The target was a Cro/C1-type HTH DNA-binding domain-containing protein from Lachnospiraceae bacterium XBB1006.

Target sequence: MAEDFISKRIQQILSERNWSTYRLVKECGCSRNSVYNAVSGEHDIQVSTLFSICEALNITVTEFFHADPETEIVKTEQEKLLLQSFRSMGEDSRLRMMGYVQALADEENRKRDK

Starting antibody Fv, numbered sequentially along each chain: VH: QVQLQQSRAELARPGASVKMSCKASGYTFTSYSIQWVKQRPGQALEWIGYIKPRSGTTKNNQKFKDKATLTADKSSSTAYMQLSSLTSDDSAVYYCARIFSEDSYWGQGTTLTVSS VL: DIVLTQSPAILSVTPGDSVSLSCRASQSIEEALHWYQQRSHESPRLLITYADFLASGIPSRFSGNGSGTDFTLNINSVETEDFGMYFCQQVSNYPKTFGGGTKLEIK

Co-folded model of the target and the binder:
């Protein structure tokens, strides 16, 4: 199962961008045999090849392994605290918090739009 | 130094099954897939599929889906192909190979003869 | 399945001649084509990977070119050990498929 993840993830990204493997070869600084193998997953994939592919795709390794578009990476301690607090709330409190967040966001957008 | 040693020639009757082997040496068996190829006398090569020895995962040509079963034994560094429900069309030389990057390593072939 | 058509089926030459073998794919395979040599009663051996990259230990008189659907294997100044069968293989799509082969024989 985990053995196929890398090749399937590469295929997914190529499909989303409408890239051929040939296009990825042209963008990657590694050998074409290594790139074709990474896409097929037929043989073991070197970590250095994975890093080169991520560079060619202009994504971080973290973004590569983060395949679910419905999730976000928490970057700061403030963001972590916010999420932890939200998760500890009951449903009524969560709704009120979201309303407050939206009002603040709307106020900020109004300032910038002007 | 890399070698793939295949099992000896097989003679079988129609309807039987045979299991041939491909023993690898000289490299890390689990890092590379083993491919299987069929060649009938005087004819072109046909790709059967490959096996990834670490996981046992296979990729099979649909033409051989119900004919060939690929397995591997990591402890003996040996890949296997079982052919079932044999017919005269299965009479051929069968090769195992490790083909990656600029290198290819092939077994010597196992000849299967299916006769009534 | 992607069909590979090799031509000519038989090529009769004298050692020292230079020759070209053709492989045509039924749809684009970009550069994902390998070339193999098989002498009588021997296992195949890899000559060229991905259209034009020479395999390990293969003499430089062998070369490949092409992309998309049309591919060529060139042998510059054929030597006596070069006689035998030549197969192309596409590795773009599963199942991997081989061409029907070209027999290179002595005239």
């Amino acid at each position: 199962m985990a053995e196929d993840f890398i090749s399937k993830r590469i295929q997914q990204i190529l499909s989303e961008r409408n890239w051929s493997t040939y296009r990825l070869v042209k963008e990657c600084g590694c050998s074409r045999n290594s790139v074709y193998n990474a896409v097929s997953g037929e043989h073991d994939i070197q970590v250095s090849t994975l890093f080169s592919i991520c560079e060619a795709l202009n994504i971080t390794v973290t973004e590569f392994f983060h395949a679910d578009p419905e999730t976000e990476i928490v970057k700061t301690e403030q963001e972590k605290l916010l999420l932890q607090s939200f998760r500890s709330m009951g449903e009524d409190s969560r709704l009120r918090m979201m309303g407050y967040v939206q009002a603040l966001a709307d106020e900020e957008n109004r300032k910038r739009d002007k | 130094q890399v070698q793939l040693q295949q099992s000896r020639a097989e003679l079988a009757r129609p309807g039987a099954s045979v299991k041939m082997s491909c023993k690898a040496s000289g490299y890390t068996f689990t890092s590379y897939s083993i491919q299987w190829v069929k060649q009938r006398p005087g004819q072109a090569l046909e790709w059967i599929g490959y096996i990834k020895p670490r996981s046992g995962t296979t990729k099979n040509n649909q033409k051989f889906k119900d004919k060939a079963t690929l397995t591997a034994d990591k402890s003996s560094s040996t890949a296997y192909m079982q052919l079932s429900s044999l017919t005269s069309d299965d009479s051929a030389v069968y090769y195992c190979a490790r083909i990656f990057s600029e290198d290819s390593y092939w077994g010597q072939g196992t000849t299967l003869t299916v006769s009534s | 399945d992607i069909v590979l058509t090799q031509s000519p089926a038989i090529l009769s030459v004298t050692p020292g001649d230079s020759v070209s073998l053709s492989c045509r794919a039924s749809q684009s395979i970009e550069e994902a084509l390998h070339w193999y040599q098989q002498r009588s009663h021997e296992s195949p051996r890899l000559l060229i990977t991905y259209a034009d990259f020479l395999a390990s230990g293969i003499p430089s008189r062998f070369s490949g070119n092409g992309s998309g659907t049309d591919f060529t294997l060139n042998i510059n100044s054929v030597e006596t050990e070069d006689f035998g069968m030549y197969f192309c293989q596409q590795v773009s799509n599963y199942p991997k498929t081989f061409g029907g082969g070209t027999k290179l024989e002595i005239k």

All structures and outcomes below were computed, and none was confirmed by experiment.

It seemed from the prediction that the VH T57→Y/I99→E mutant bound less strongly than the parent sequence, here the starting Fv. In CDR-H2, VH Y57 reached target A2, but nearby VH K52 and VH S55 lost their bonds to target E3, a plausible cost. In CDR-H3, VH E99 kept the backbone hydrogen bond to target H43. Neither mutation was retained.

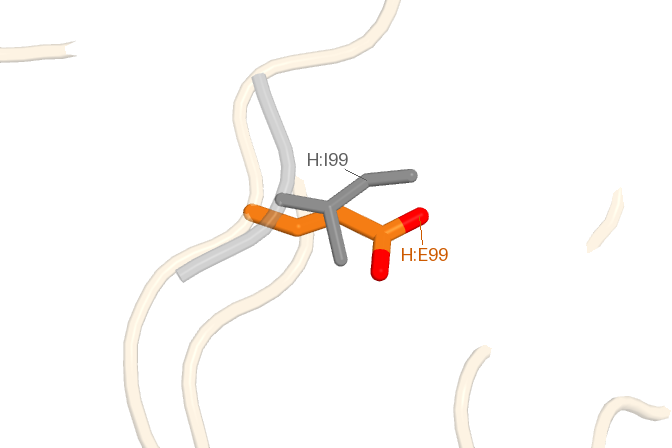
VH I99→E, with the old side chain gray and the new one orange; target residues, blue in close-ups, were too distant to draw here. Only one of the repeated predictions is pictured each time, with dashes for its possible hydrogen bonds; the text follows the consensus of the predictions, so the two can differ.

For VH Y32→I/I99→T with VL T49→G/Y50→Q, the predicted binding verdict was strongly unfavorable. Both VH replacements preserved contact with target H43. In CDR-L2, however, VL Y50 had lain across the target's helical R32, N33 and Y36, whereas glutamine rested only against Y36. That loss may have contributed, and the mutant was discarded.

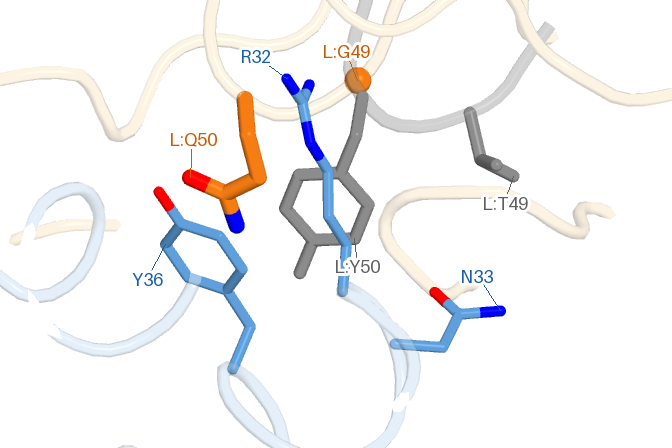
VL T49→G/Y50→Q beside target R32, N33 and Y36.

Introduced into the binder, VH S31→N/Y50→N with VL T49→I/Y50→R severely compromised predicted affinity and was dropped. No reliable complex emerged, so the new contacts were unknown. The lost tyrosines had covered target E42 and the R32 helix, and an arginine near target R32 might have been repelled.

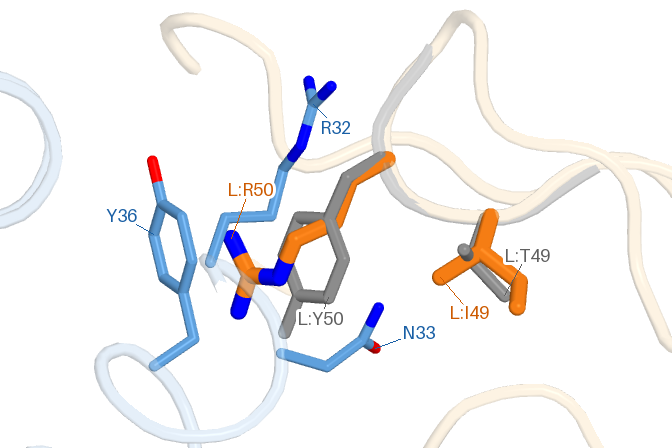
VL T49→I/Y50→R laid onto the parent's pose, with target R32, N33 and Y36.

The mutant combining VH F100→Y with VL E31→D/A32→P/F53→E appeared in the model to bind more strongly than the parent sequence. VL F53 had only grazed target N33, whereas glutamate formed a salt bridge with target R32. The shorter VL D31 kept its bonds to target R32 and Y36, and VL P32 added packing against that tyrosine. VH Y100 gained a hydrogen bond to target N33. Surrounding the arginine with carboxylates probably helped, although no mutation was isolated. This mutant became the parent sequence.

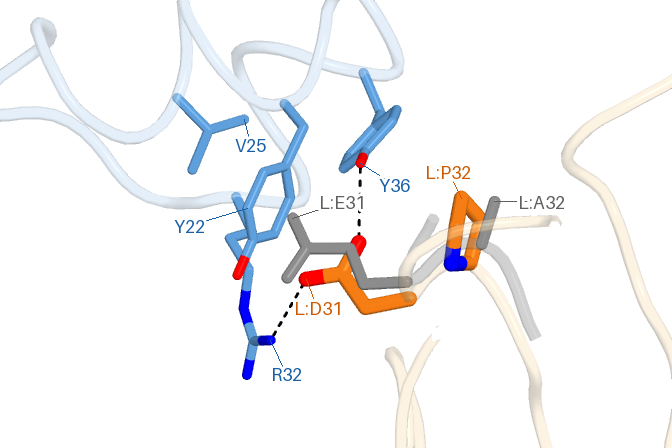
VL E31→D/A32→P beside target Y22, V25, R32 and Y36.

For VH Y32→P with VL Y94→D, the computed verdict on binding was unfavorable. Proline gave up most of the tyrosine's packing against target H43, and neighboring VH S31 lost its hydrogen bonds to target D44, suggesting a distorted CDR-H1. VL D94 lost a faint contact with target E42, perhaps through like-charge repulsion. The parent sequence stood.

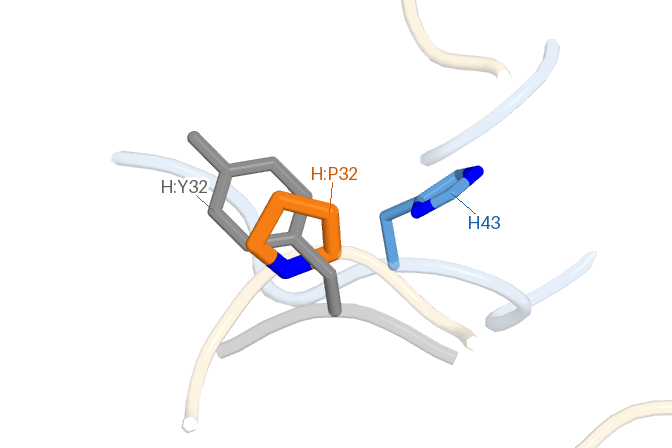
VH Y32→P beside target H43.

Together, VH S33→E/S55→I and VL D31→E/Y50→L gave a much lower predicted affinity and were set aside. The binder could not be placed with confidence. The small VH S33 had fitted against target E42 and bonded to its backbone, so glutamate there may have brought both crowding and repulsion.

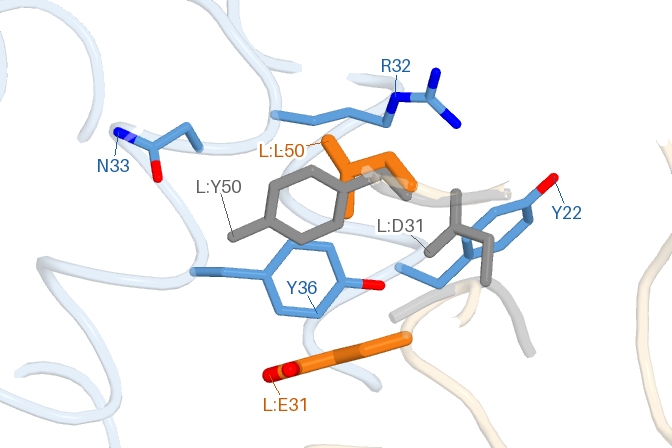
VL D31→E/Y50→L laid onto the parent's pose, with target Y22, R32, N33 and Y36.

Modelling suggested that the mutant carrying VH Y50→K/K52→R/S55→N and VL Y50→Q bound less strongly than the parent sequence. VH R52 gained a salt bridge to target D44 but lacked the lysine's bridge to target E3, and VH N55 lost the hydrogen bond to that glutamate. VL Q50 kept the tyrosine's contacts this time, although CDR-H3 lost its hydrogen bonds to target N33. Either region could have been responsible, and nothing was carried forward.

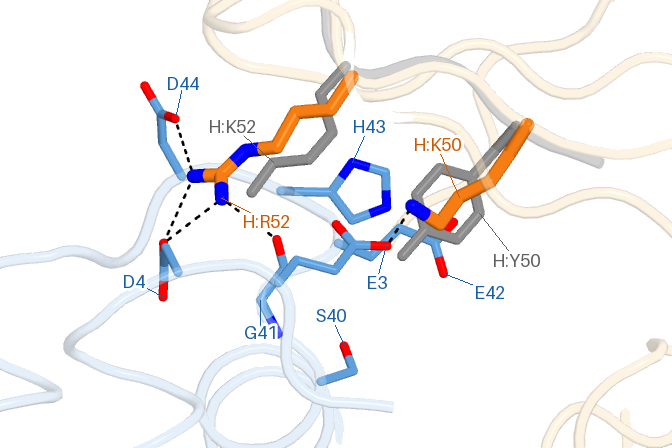
VH Y50→K/K52→R beside target E3, D4 and S40 to D44.

With VH Y32→K/S55→T, the predicted binding verdict was neutral. Lysine lay against target H43 as tyrosine had, and threonine exchanged a hydrogen bond to target E3 for packing. VH S31 lost its hydrogen bonds to target D44, suggesting that they were not indispensable. The parent sequence was kept.

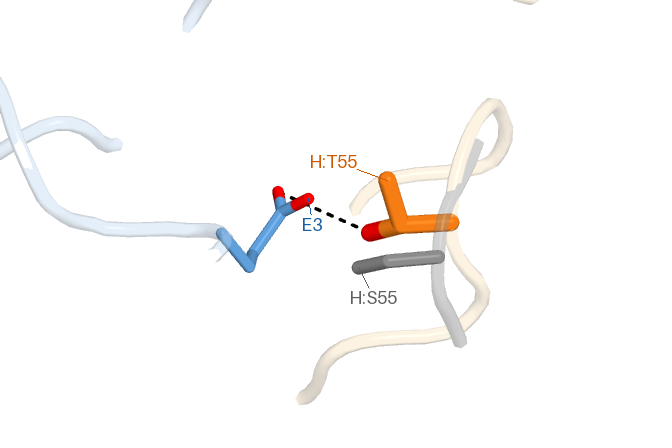
VH S55→T beside target E3.

Once introduced, VH S33→H/I99→N/S101→H with VL P32→W sharply reduced the expected affinity and was rejected. No dependable pose was available to explain this. Large rings had replaced compact residues facing target E42, N33 and Y36, so crowding was a reasonable guess.

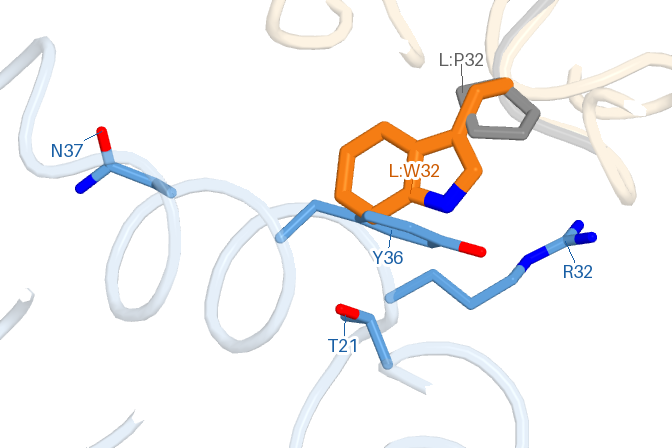
VL P32→W beside target T21, R32, Y36 and N37.

It appeared from the computation that the mutant pairing VH S31→G with VL E30→L bound more weakly than the parent sequence. Leucine preserved contact with target Y22, but glycine surrendered packing as well as hydrogen bonds at target D44. That broader loss, perhaps with added loop flexibility, was the likelier cause. Both mutations were dropped.

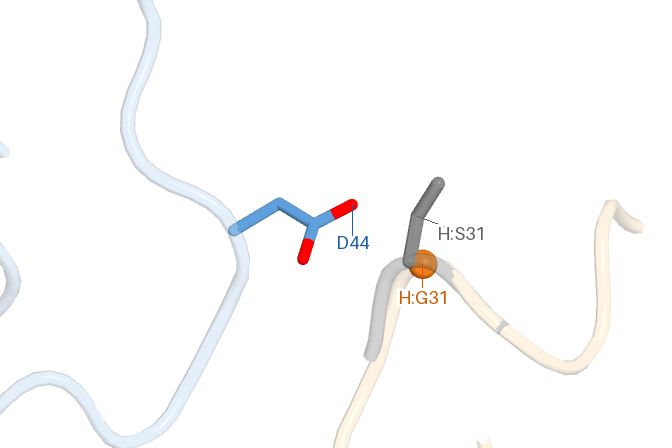
VH S31→G beside target D44.

For VH I99→P/S101→G, the modelled binding verdict was favorable. Both CDR-H3 positions kept their backbone hydrogen bonds, to target H43 and N33 respectively. VH Y100 lost its bond to target N33, while VL Y94 and the VH S33 backbone gained hydrogen bonds to target E42. Since proline restricts a backbone and glycine frees it, the pair may have reseated the loop. This mutant became the parent sequence.

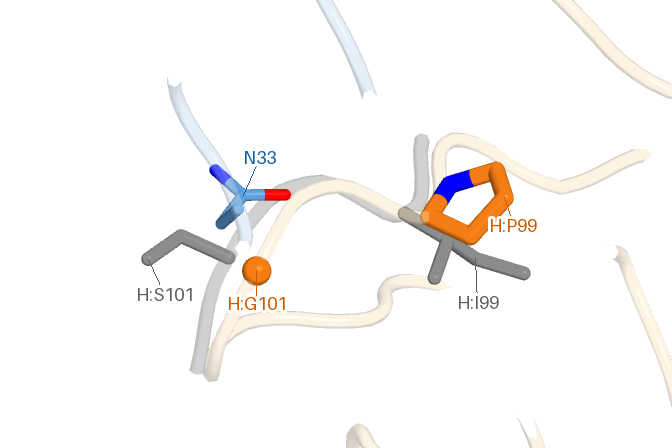
VH I99→P/S101→G with target N33.

Placed in this binder, VH S33→Y with VL P32→I greatly compromised predicted affinity and was not kept. The binding geometry was unresolved. Every mutant that enlarged VH S33 had behaved this way, suggesting little room beside target E42, though other mutations were always present.

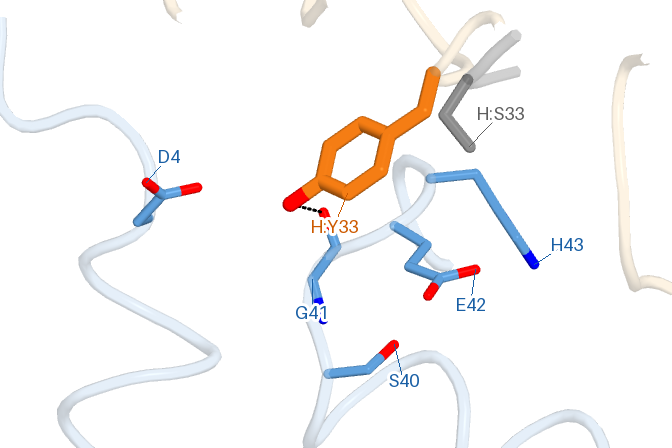
VH S33→Y beside target D4 and S40 to H43.

The mutant combining VH K52→R with VL P32→T was predicted to bind more strongly than the parent sequence. Lysine had bridged target E3 and D4; arginine bridged target E3 and D44 and lay along G41 to H43 of the target loop. VH R54 also gained a salt bridge to target E3, while VL T32 preserved packing against target Y36. These gains apparently outweighed the loss of CDR-H3 backbone bonds. The broad guanidinium group seemed to suit this acidic site, but context mattered, since the earlier mutant containing VH R52 had lost its hold on target E3. Both mutations entered the parent sequence.

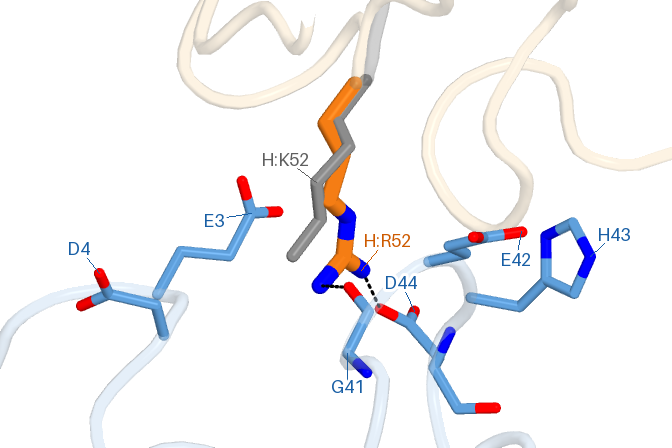
VH K52→R beside target E3, D4 and G41 to D44.

For VH S31→N with VL E53→Y, the computed binding verdict was strongly unfavorable. Asparagine kept the backbone pairing with target D44 but lost serine's additional hydrogen bond. Tyrosine only brushed target R32, where glutamate had formed a salt bridge, and VL Y50 lost its hydrogen bond to target N33. Poorer charge pairing probably contributed, and the mutant was discarded.

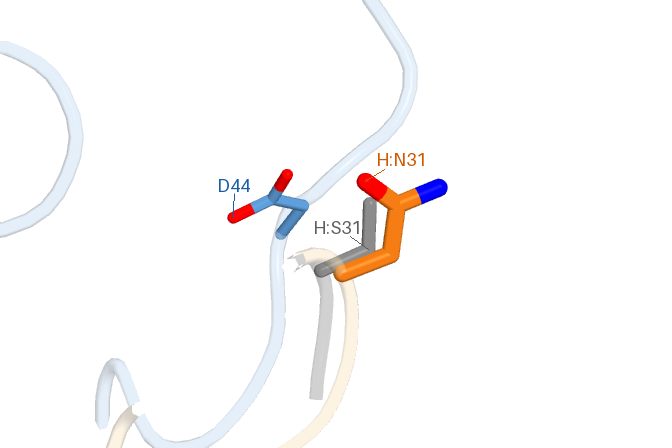
VH S31→N beside target D44.

Introducing VH Y32→N/R52→E/R54→H with VL D31→S gave a far lower predicted affinity, leaving the parent sequence in place. No trustworthy complex was obtained. The mutations removed charged partners of target E3, D44 and R32 and put a carboxylate near the acidic patch, so electrostatic mismatch seemed likely.

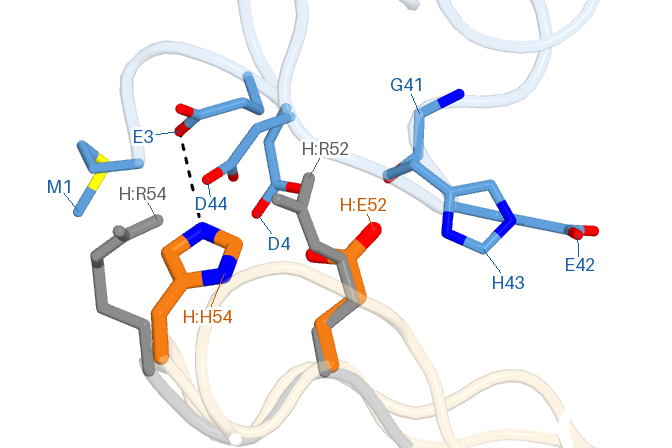
VH R52→E/R54→H beside target M1, E3, D4 and G41 to D44.

It seemed from the model that the VH Y50→L/R52→N/R54→A/S55→Y mutant bound far less strongly than the parent sequence. VH L50 and VH Y55 still touched target E42 and E3, and VH N52 still bonded to the target G41 backbone. However, the salt bridges to target E3 and D44 vanished, as did hydrogen bonds from VH Q35 and VH Y100 to target E42. Neutral contacts apparently could not replace them, and the mutant was rejected.

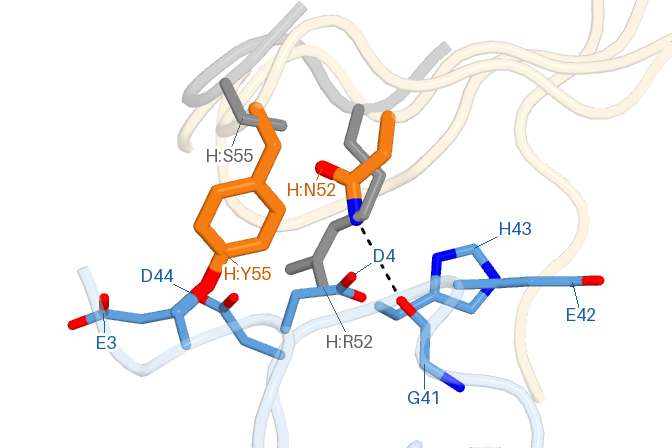
VH R52→N/S55→Y beside target E3, D4 and G41 to D44.

The best design therefore carried VH K52→R/I99→P/F100→Y/S101→G and VL E31→D/A32→T/F53→E. It was predicted to bind far better than the starting Fv, with a confidently modelled interface.

Final sequence: VH: QVQLQQSRAELARPGASVKMSCKASGYTFTSYSIQWVKQRPGQALEWIGYIRPRSGTTKNNQKFKDKATLTADKSSSTAYMQLSSLTSDDSAVYYCARPYGEDSYWGQGTTLTVSS VL: DIVLTQSPAILSVTPGDSVSLSCRASQSIEDTLHWYQQRSHESPRLLITYADELASGIPSRFSGNGSGTDFTLNINSVETEDFGMYFCQQVSNYPKTFGGGTKLEIK

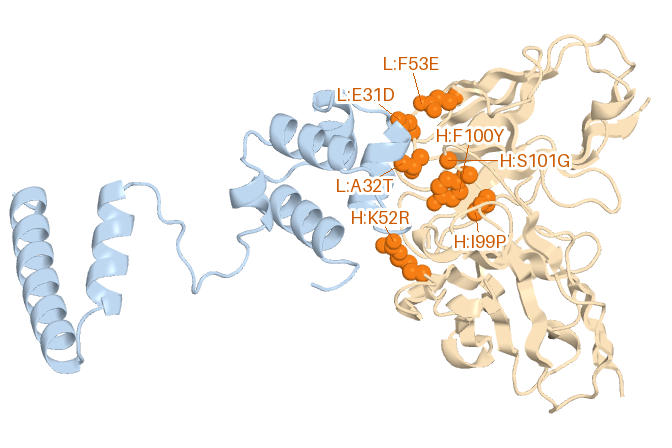
The final complex, with the target pale blue, the binder pale orange and side chains differing from the start as orange spheres.

Overall, the predictions favored opposite charges on the two chains, although mutations always came in groups and individual roles remained inferences. Arginines at VH 52 and 54 matched target E3 and D44, while acidic residues at VL 31, 52 and 53 surrounded target R32. Small serines at VH 31 and 33 followed the target's E42 to D44 loop, whose glutamate was held by VH Q35, VH Y100, VL Y94 and VL K96. Against the target helix, the predictions favored tyrosine at VL 50 and a compact proline or threonine at VL 32; in CDR-H3, they favored VH P99 together with VH G101. They disfavored mutants that put bulk at VH 33 or VL 32, replaced VH S31 or the tyrosine at position 50 of either chain, or removed the charges facing target E3, D44 and R32.